Substitutions in a nanobody against a DUF1573 domain-containing protein

Target, a DUF1573 domain-containing protein (possibly a single domain of it): MKYFLAFIAVATFIGCDYADKTPPGTPLIPKEAFDSTKFTTIEWIDSTKDYGKITEGQKLDVSFRFKNTGDKPLIIRTVRPGCGCTAAEPPKEPVAPGGEGLIKASFNSQGREGHNSKDIYIEANTKGTQNHKVHFDVEVEKGK

Starting nanobody, numbered sequentially along the chain: EVQLVESGGGLVQAGGSLRLSCVASGIGPNIGVMAWYRQPPGNERDWVATIYGDVAFYADSVKGRFTVSRDNAKNTLYLQMNSLEPEDTATYYCWDPLRRIWGQGTLVTVSS

Predicted starting complex, target first:
């Protein structure tokens, strides 16, 4: 009897935690490839986006723009979504000085009705911090 | 299925040169990043070189002696090794970090 009252609390907690299991991002380039002489600077053109409402089952394409404001090639070393529901791709090439790059990702809304707040973690050869986070929100409405 | 197959290893005298190849079969990645690693006898696997787009990166121990390159038309990664030293003796592996695939390795032995 008491198990059934407690199971609801455990199931509701685990539901969110299990939905956010993301495989670790594989580094494209090992850390020993970089020293401080190869670091550049970055400016995020957009780092937080709200995609409004979509219908459950839709695949949402998201993107975040950045600019290489330094004088070395900008390398996205890892791109790691915070959720297995999100797949993310690094740029296909380093971003030249003065150039713009794009972090592309795809969100699978199947089974994700309600408010979705998702992070994507990025590691790059950037001065100050190598660790960056971009964020999107989307409201997933029930499908048919 | 994607497979990586290295070739070009062998026995070479110190000061000599050798060119390794790594052929990717199956369909290559959409991102142009590939790497070489090596495992000396009785030691851990060490990073050697990475090519990403047109930018190459090298471990300090091989800078100026080794050159990584790629021929996308042939889906082949190369490692040109010059001025070889006995410390370069190792099994050399190619690595695809996006697919997380290792090749089977090719043995390089540098005699003094």
């Amino acid at each position: 009897m008491k198990y059934f009252l407690a199971f609801i609390a455990v199931a509701t907690f685990i539901g969110c935690d299990y939905a956010d299991k993301t495989p670790p991002g594989t580094p494209l380039i090992p850390k020993e490839a970089f020293d401080s002489t190869k670091f550049t600077t970055i400016e995020w053109i957009d780092s937080t986006k709200d995609y409004g409402k979509i219908t459950e089952g839709q695949k949402l394409d998201v993107s975040f723009r950045f600019k290489n404001t330094g004088d070395k090639p900008l390398i996205i070393r890892t791109v790691r979504p915070g959720c297995g529901c999100t797949a993310a791709e690094p740029p296909k090439e380093p971003v030249a000085p003065g150039g713009e790059g794009l972090i592309k990702a795809s969100f699978n809304s199947q089974g994700r009705e309600g408010h979705n707040s998702k992070d994507i973690y990025i590691e790059a050869n950037t001065k100050g911090t190598q660790n960056h986070k971009v964020h999107f929100d989307v409201e997933v409405e029930k499908g048919k | 299925e994607v497979q990586l197959v290295e070739s070009g290893g062998g026995l070479v005298q110190a000061g000599g040169s050798l060119r390794l190849s790594c052929v990717a079969s199956g369909i290559g990645p959409n991102i142009g990043v590939m790497a070489w690693y090596r495992q000396p006898p009785g030691n851990e696997r060490d990073w050697v070189a990475t090519i990403y787009g047109d930018v190459a990166f090298y471990a300090d121990s091989v800078k100026g002696r080794f050159t990584v390159s790629r021929d996308n038309a042939k889906n082949t990664l190369y490692l040109q090794m010059n001025s070889l030293e006995p410390e370069d003796t190792a099994t050399y592996y190619c690595w695809d970090p996006l697919r997380r695939i290792w090749g089977q390795g090719t043995l390089v032995t540098v005699s003094s």

All structures and all effects of substitutions were computed predictions, and none was measured.

1. The first mutant combined Y52I and F57V in CDR2. Tyr52 had rested against target Leu28, Ile75, Lys92, Glu93 and Pro94 and hydrogen-bonded to the Pro91 backbone, while Phe57 had touched target Ile29, Ala33, Phe34 and Ile75. Predicted affinity decreased sharply, and the starting design remained the incumbent. No reliable binding arrangement emerged, perhaps because the smaller side chains could not cover the same surface.

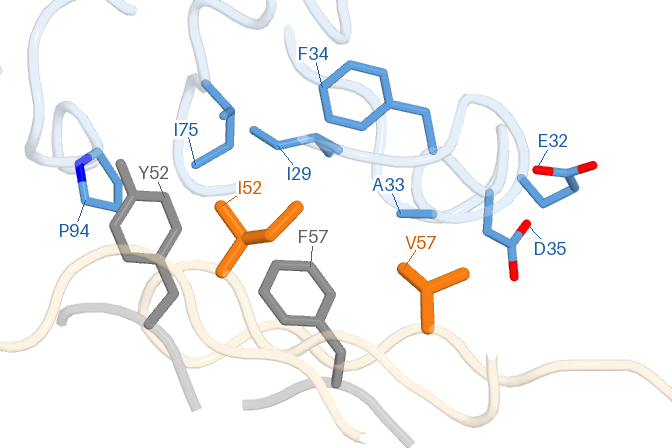
Y52I and F57V near target Ile29, Ala33, Phe34, Ile75 and Pro94, with old side chains gray, new ones orange and target residues blue. In every panel, a dashed line is a polar contact in that particular model; a bond that most other predictions lack is treated as absent in the text.

2. R100S replaced a CDR3 arginine that had lain against target Thr26 and hydrogen-bonded to it and to the Pro24 backbone. It was predicted to be tolerated, with no clear gain, and was not kept. Ser100 only grazed target Thr26, suggesting that the arginine's bonds contributed little.

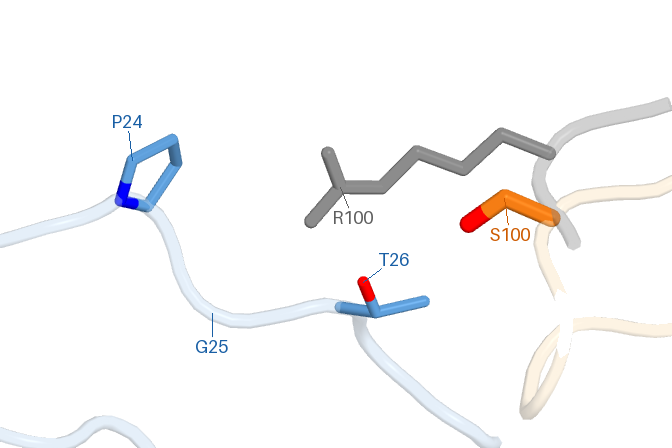
R100S beside target Pro24, Gly25 and Thr26.

3. V33P changed a CDR1 contact with target Leu28, and Y52F removed the hydroxyl from the tyrosine bonded to target Pro91. This mutant came out ahead in the prediction and became the incumbent. Pro33 still met target Leu28, and Phe52 kept the ring's packing without the hydrogen bond. Binder Thr50 and Phe57 reached target Ile29 and Lys38, respectively, while binder Arg100 lost its hydrogen bonds. A stiffer CDR1 or a better nonpolar fit might have helped, but this pairing could not separate them.

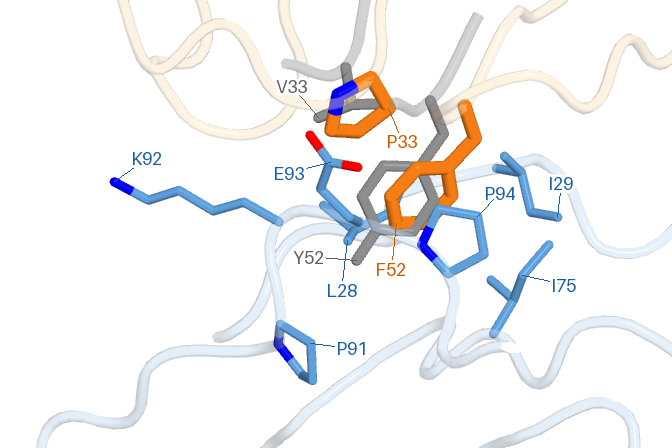
V33P and Y52F with target Leu28, Ile75 and Pro91 through Pro94.

4. N30D in CDR1 was paired with L98R in CDR3. Both old residues had touched target Lys92, and Leu98 also target Leu28. The mutant was a poorer predicted binder and was dropped. Asp30 formed a salt bridge with target Lys92 but sat near target Glu93; Arg98 formed one with target Glu89 but sat near target Lys92. Repulsion between like charges and the lost leucine contact may have outweighed these bridges and the new contacts made by binder Tyr37 and Thr50.

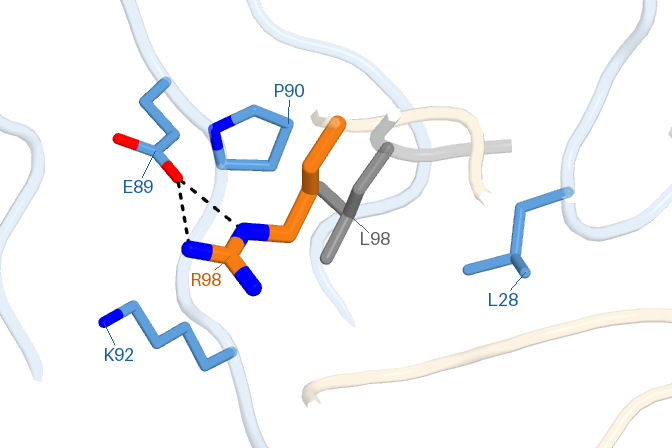
L98R among target Leu28, Glu89, Pro90 and Lys92.

5. A35H enlarged a CDR1 residue that had made no consistent contact with the target. Predicted affinity increased, and His35 joined Pro33 and Phe52 in the incumbent. The histidine hydrogen-bonded to the backbone of target Leu28 and leaned on Ile29. Reaching that backbone apparently mattered more than the contacts lost by binder Thr50 with target Ile29, and by binder Phe57 with target Ile29 and Phe34.

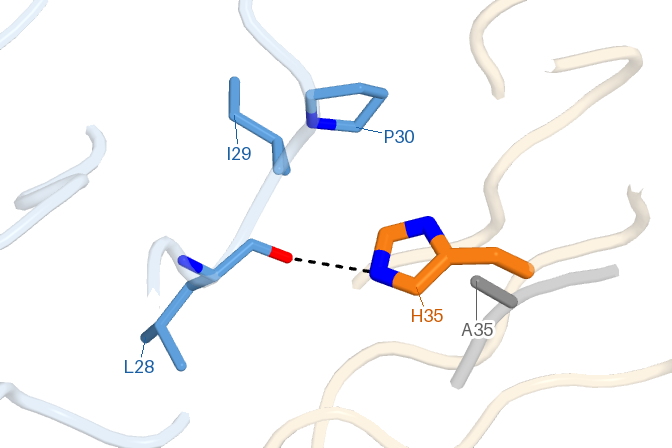
A35H next to target Leu28, Ile29 and Pro30.

6. P33L and F57K came next. Pro33 had touched target Leu28, and Phe57 had lain against target Ala33, Lys38 and Ile75. The pair was predicted to be severely damaging and was discarded. The nanobody could not be placed with confidence. Leucine may have fitted poorly, or lysine may have been repelled by target Lys38.

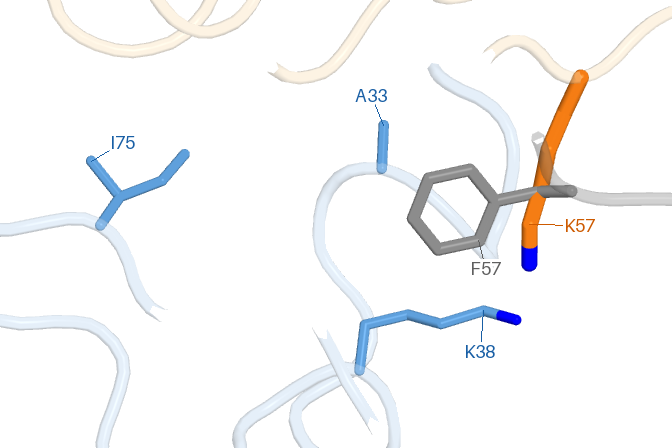
F57K with target Ala33, Lys38 and Ile75.

7. F52R replaced the ring lying among target Leu28, Ile75 and Lys92 through Pro94. The mutant was expected to be a much weaker binder, so the incumbent stood. No dependable complex was modelled, plausibly because a positive charge was costly to bury against nonpolar side chains and beside a lysine.

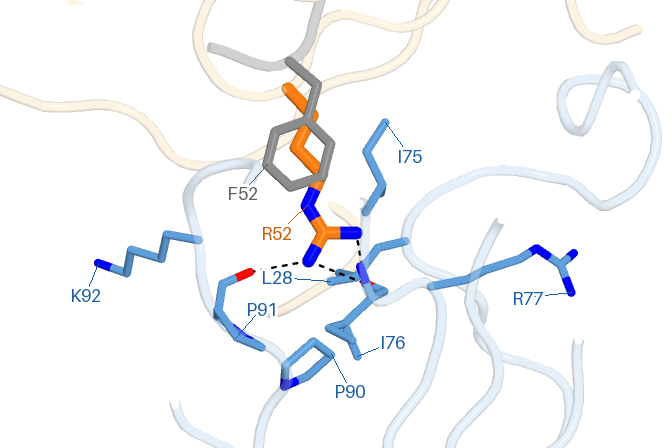
F52R near target Leu28, Ile75, Arg77 and Lys92.

8. P97E altered a CDR3 proline that had only brushed target Thr26, Pro27 and Leu28. It came out far behind in the prediction and was set aside. Glu97 touched target Leu28, but the nanobody shifted. Despite some new contacts, binder Pro33 and His35 lost their interactions with target Leu28, and framework Trp47 left target Glu32. The proline may have mattered mainly by shaping its loop.

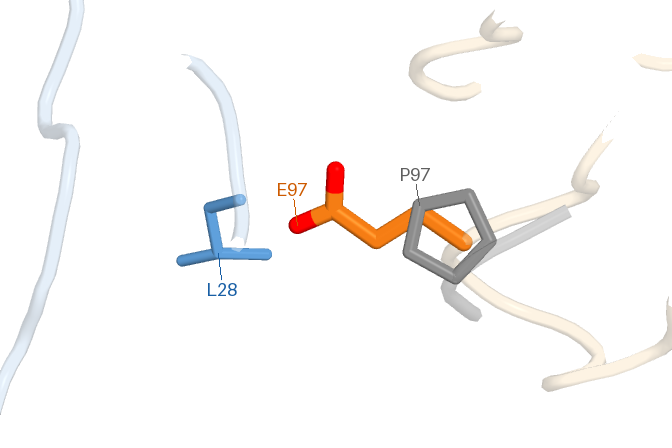
P97E beside target Leu28, with the old binder laid onto the new pose.

9. P33V restored the starting residue where proline had met target Leu28. Predicted affinity decreased, and Pro33 stayed. Valine touched the same leucine, so the contacts did not explain the difference. Proline's constrained backbone may have held CDR1 in a more suitable shape.

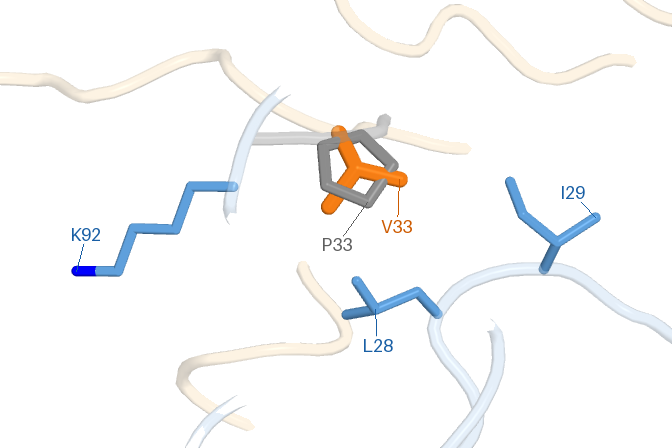
P33V with target Leu28, Ile29 and Lys92.

10. P33L, this time alone, changed the same contact with target Leu28. The result was a far poorer predicted binder and was not kept. Leu33 still met that residue, while binder Phe57 regained target Ile29 and binder Arg100 lost the hydrogen bond to target Thr26 that had returned with A35H. Extra bulk may have compounded the loss of rigidity. Since P33L alone was so costly, the effect of F57K in mutant 6 remained unknown.

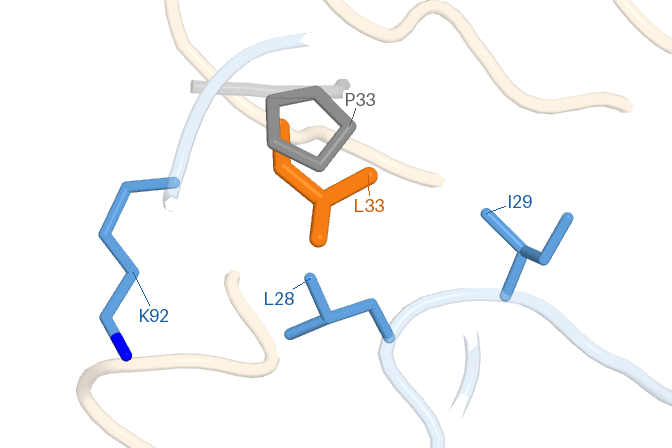
P33L with target Leu28, Ile29 and Lys92.

11. F52Y returned the hydroxyl to the ring contacting target Leu28, Ile75 and Lys92 through Pro94. This mutant was expected to be a weaker binder, and Phe52 was retained. Tyrosine kept those contacts and recovered the hydrogen bond to the target Pro91 backbone. That bond perhaps failed to repay the cost of stripping water from the hydroxyl.

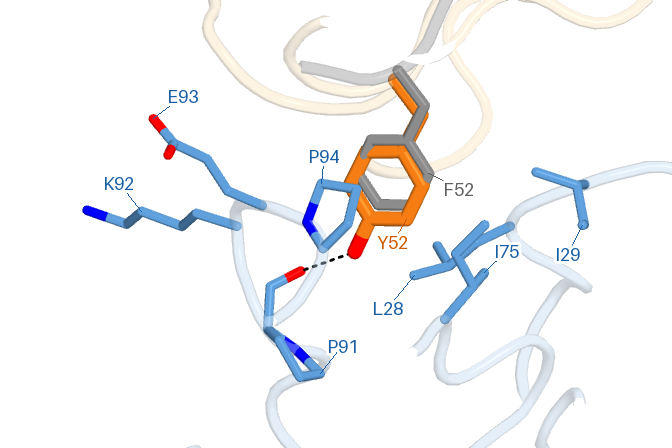
F52Y among target Leu28, Ile75 and Pro91 through Pro94.

12. G32L and F52T replaced a CDR1 glycine that had grazed target Lys92 and the ring between target Leu28, Ile75 and Pro94. Together they were predicted to be highly damaging, leaving the incumbent unchanged. No trustworthy placement was found. Threonine was probably too small and polar for the site, although losing the glycine could also have contributed.

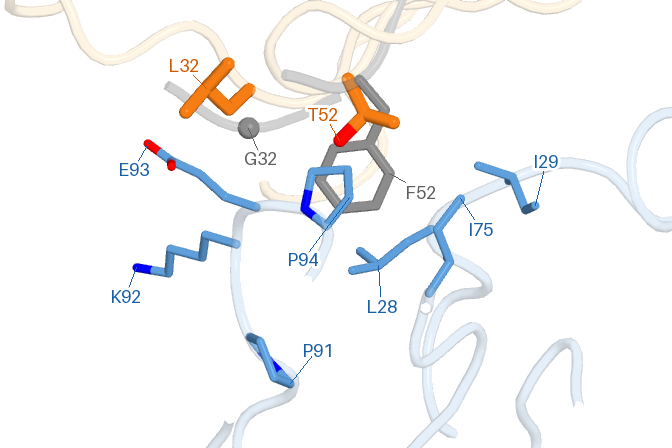
G32L and F52T near target Leu28, Ile75, Lys92 and Pro94, with the mutant laid onto the earlier design's pose.

13. F52I put a branched aliphatic side chain where the ring had met target Leu28, Ile75 and Lys92 through Pro94. It came out behind in the prediction and was dropped. Ile52 kept these contacts except target Glu93, and binder Thr50 regained target Ile29. Nonpolar character seemed to preserve much of the fit, but the broader ring probably filled the site better.

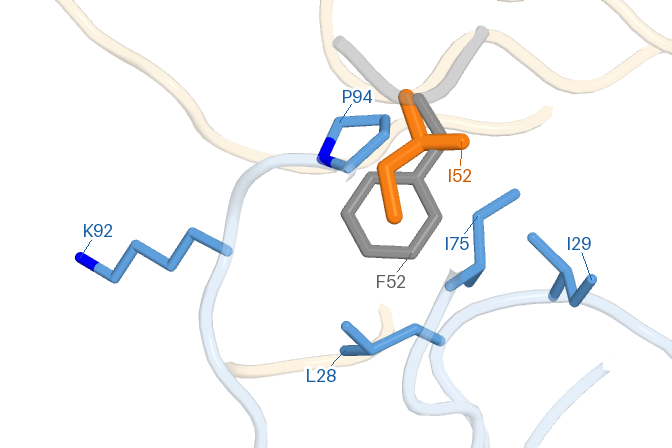
F52I with target Leu28, Ile75, Lys92 and Pro94, the old binder laid onto the new pose.

14. G32I added a side chain to the glycine lightly touching target Lys92. Predicted affinity decreased, so Gly32 stayed. Ile32 found no lasting target contact, which suggested that the loop needed glycine's small size or backbone freedom.

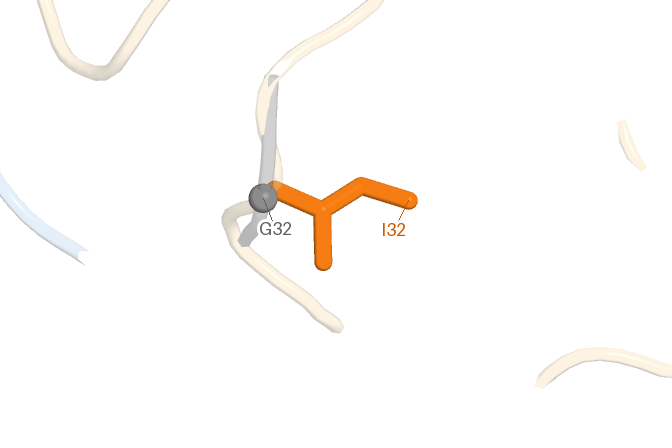
G32I with the old binder laid onto the new pose and no target residue near enough to draw.

15. F57Y added a hydroxyl to the ring resting on target Ala33, Lys38 and Ile75. The substitution was predicted to be advantageous and was kept. Tyr57 touched the same residues, so the contacts offered no explanation. A ring with a polar tip may have suited a partly exposed site near a lysine.

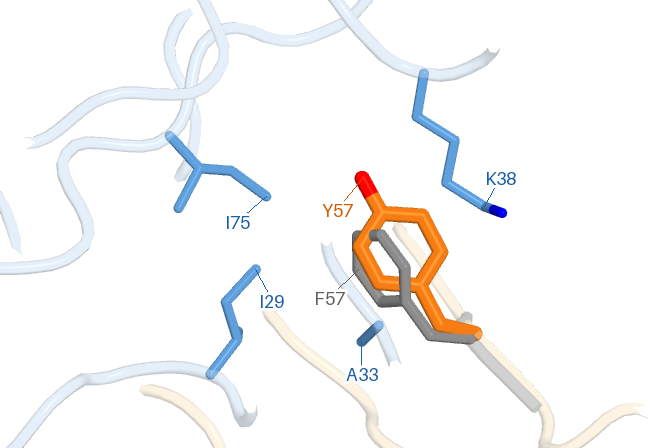
F57Y with target Ile29, Ala33, Lys38 and Ile75.

The best design carried V33P, A35H, Y52F and F57Y, and was expected to be a much stronger binder than the starting nanobody, with a confidently modelled interface.

Final sequence: EVQLVESGGGLVQAGGSLRLSCVASGIGPNIGPMHWYRQPPGNERDWVATIFGDVAYYADSVKGRFTVSRDNAKNTLYLQMNSLEPEDTATYYCWDPLRRIWGQGTLVTVSS

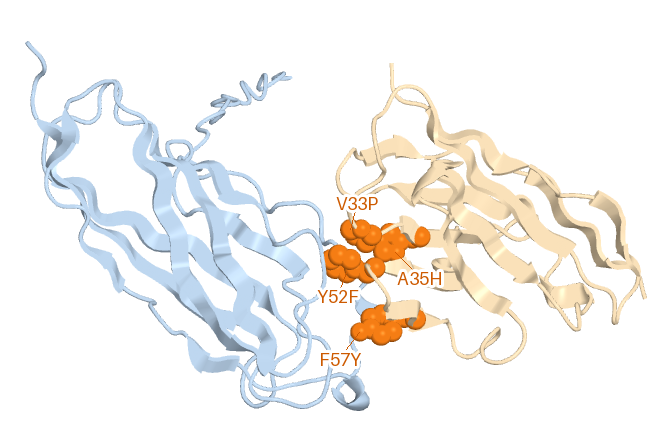
The final complex, with the target pale blue, the binder pale orange and side chains that differ from the start as orange spheres.

The predictions favored a largely nonpolar grip on target Leu28, supplied by binder Pro33, Phe52, Pro97 and Leu98. At binder position 52, which also met target Ile75 and Lys92 through Pro94, phenylalanine was preferred to tyrosine, isoleucine and especially arginine. Position 35 favored a histidine that reached the target Leu28 backbone, and position 57 a tyrosine against target Ala33, Lys38 and Ile75. Binder Gly32, Pro33 and Pro97 were worth preserving, probably for loop shape, whereas Arg100 could give way to serine. Binder Ile31, Trp47 and Val55 also contacted the target but were never varied.

The predictions argued against bulky aliphatic residues at binder positions 32 and 33, and against trading nonpolar contacts for charges: every mutant that introduced a charged residue fell behind, although only F52R and P97E were tested alone. An added hydrogen bond or salt bridge did not by itself ensure higher predicted affinity.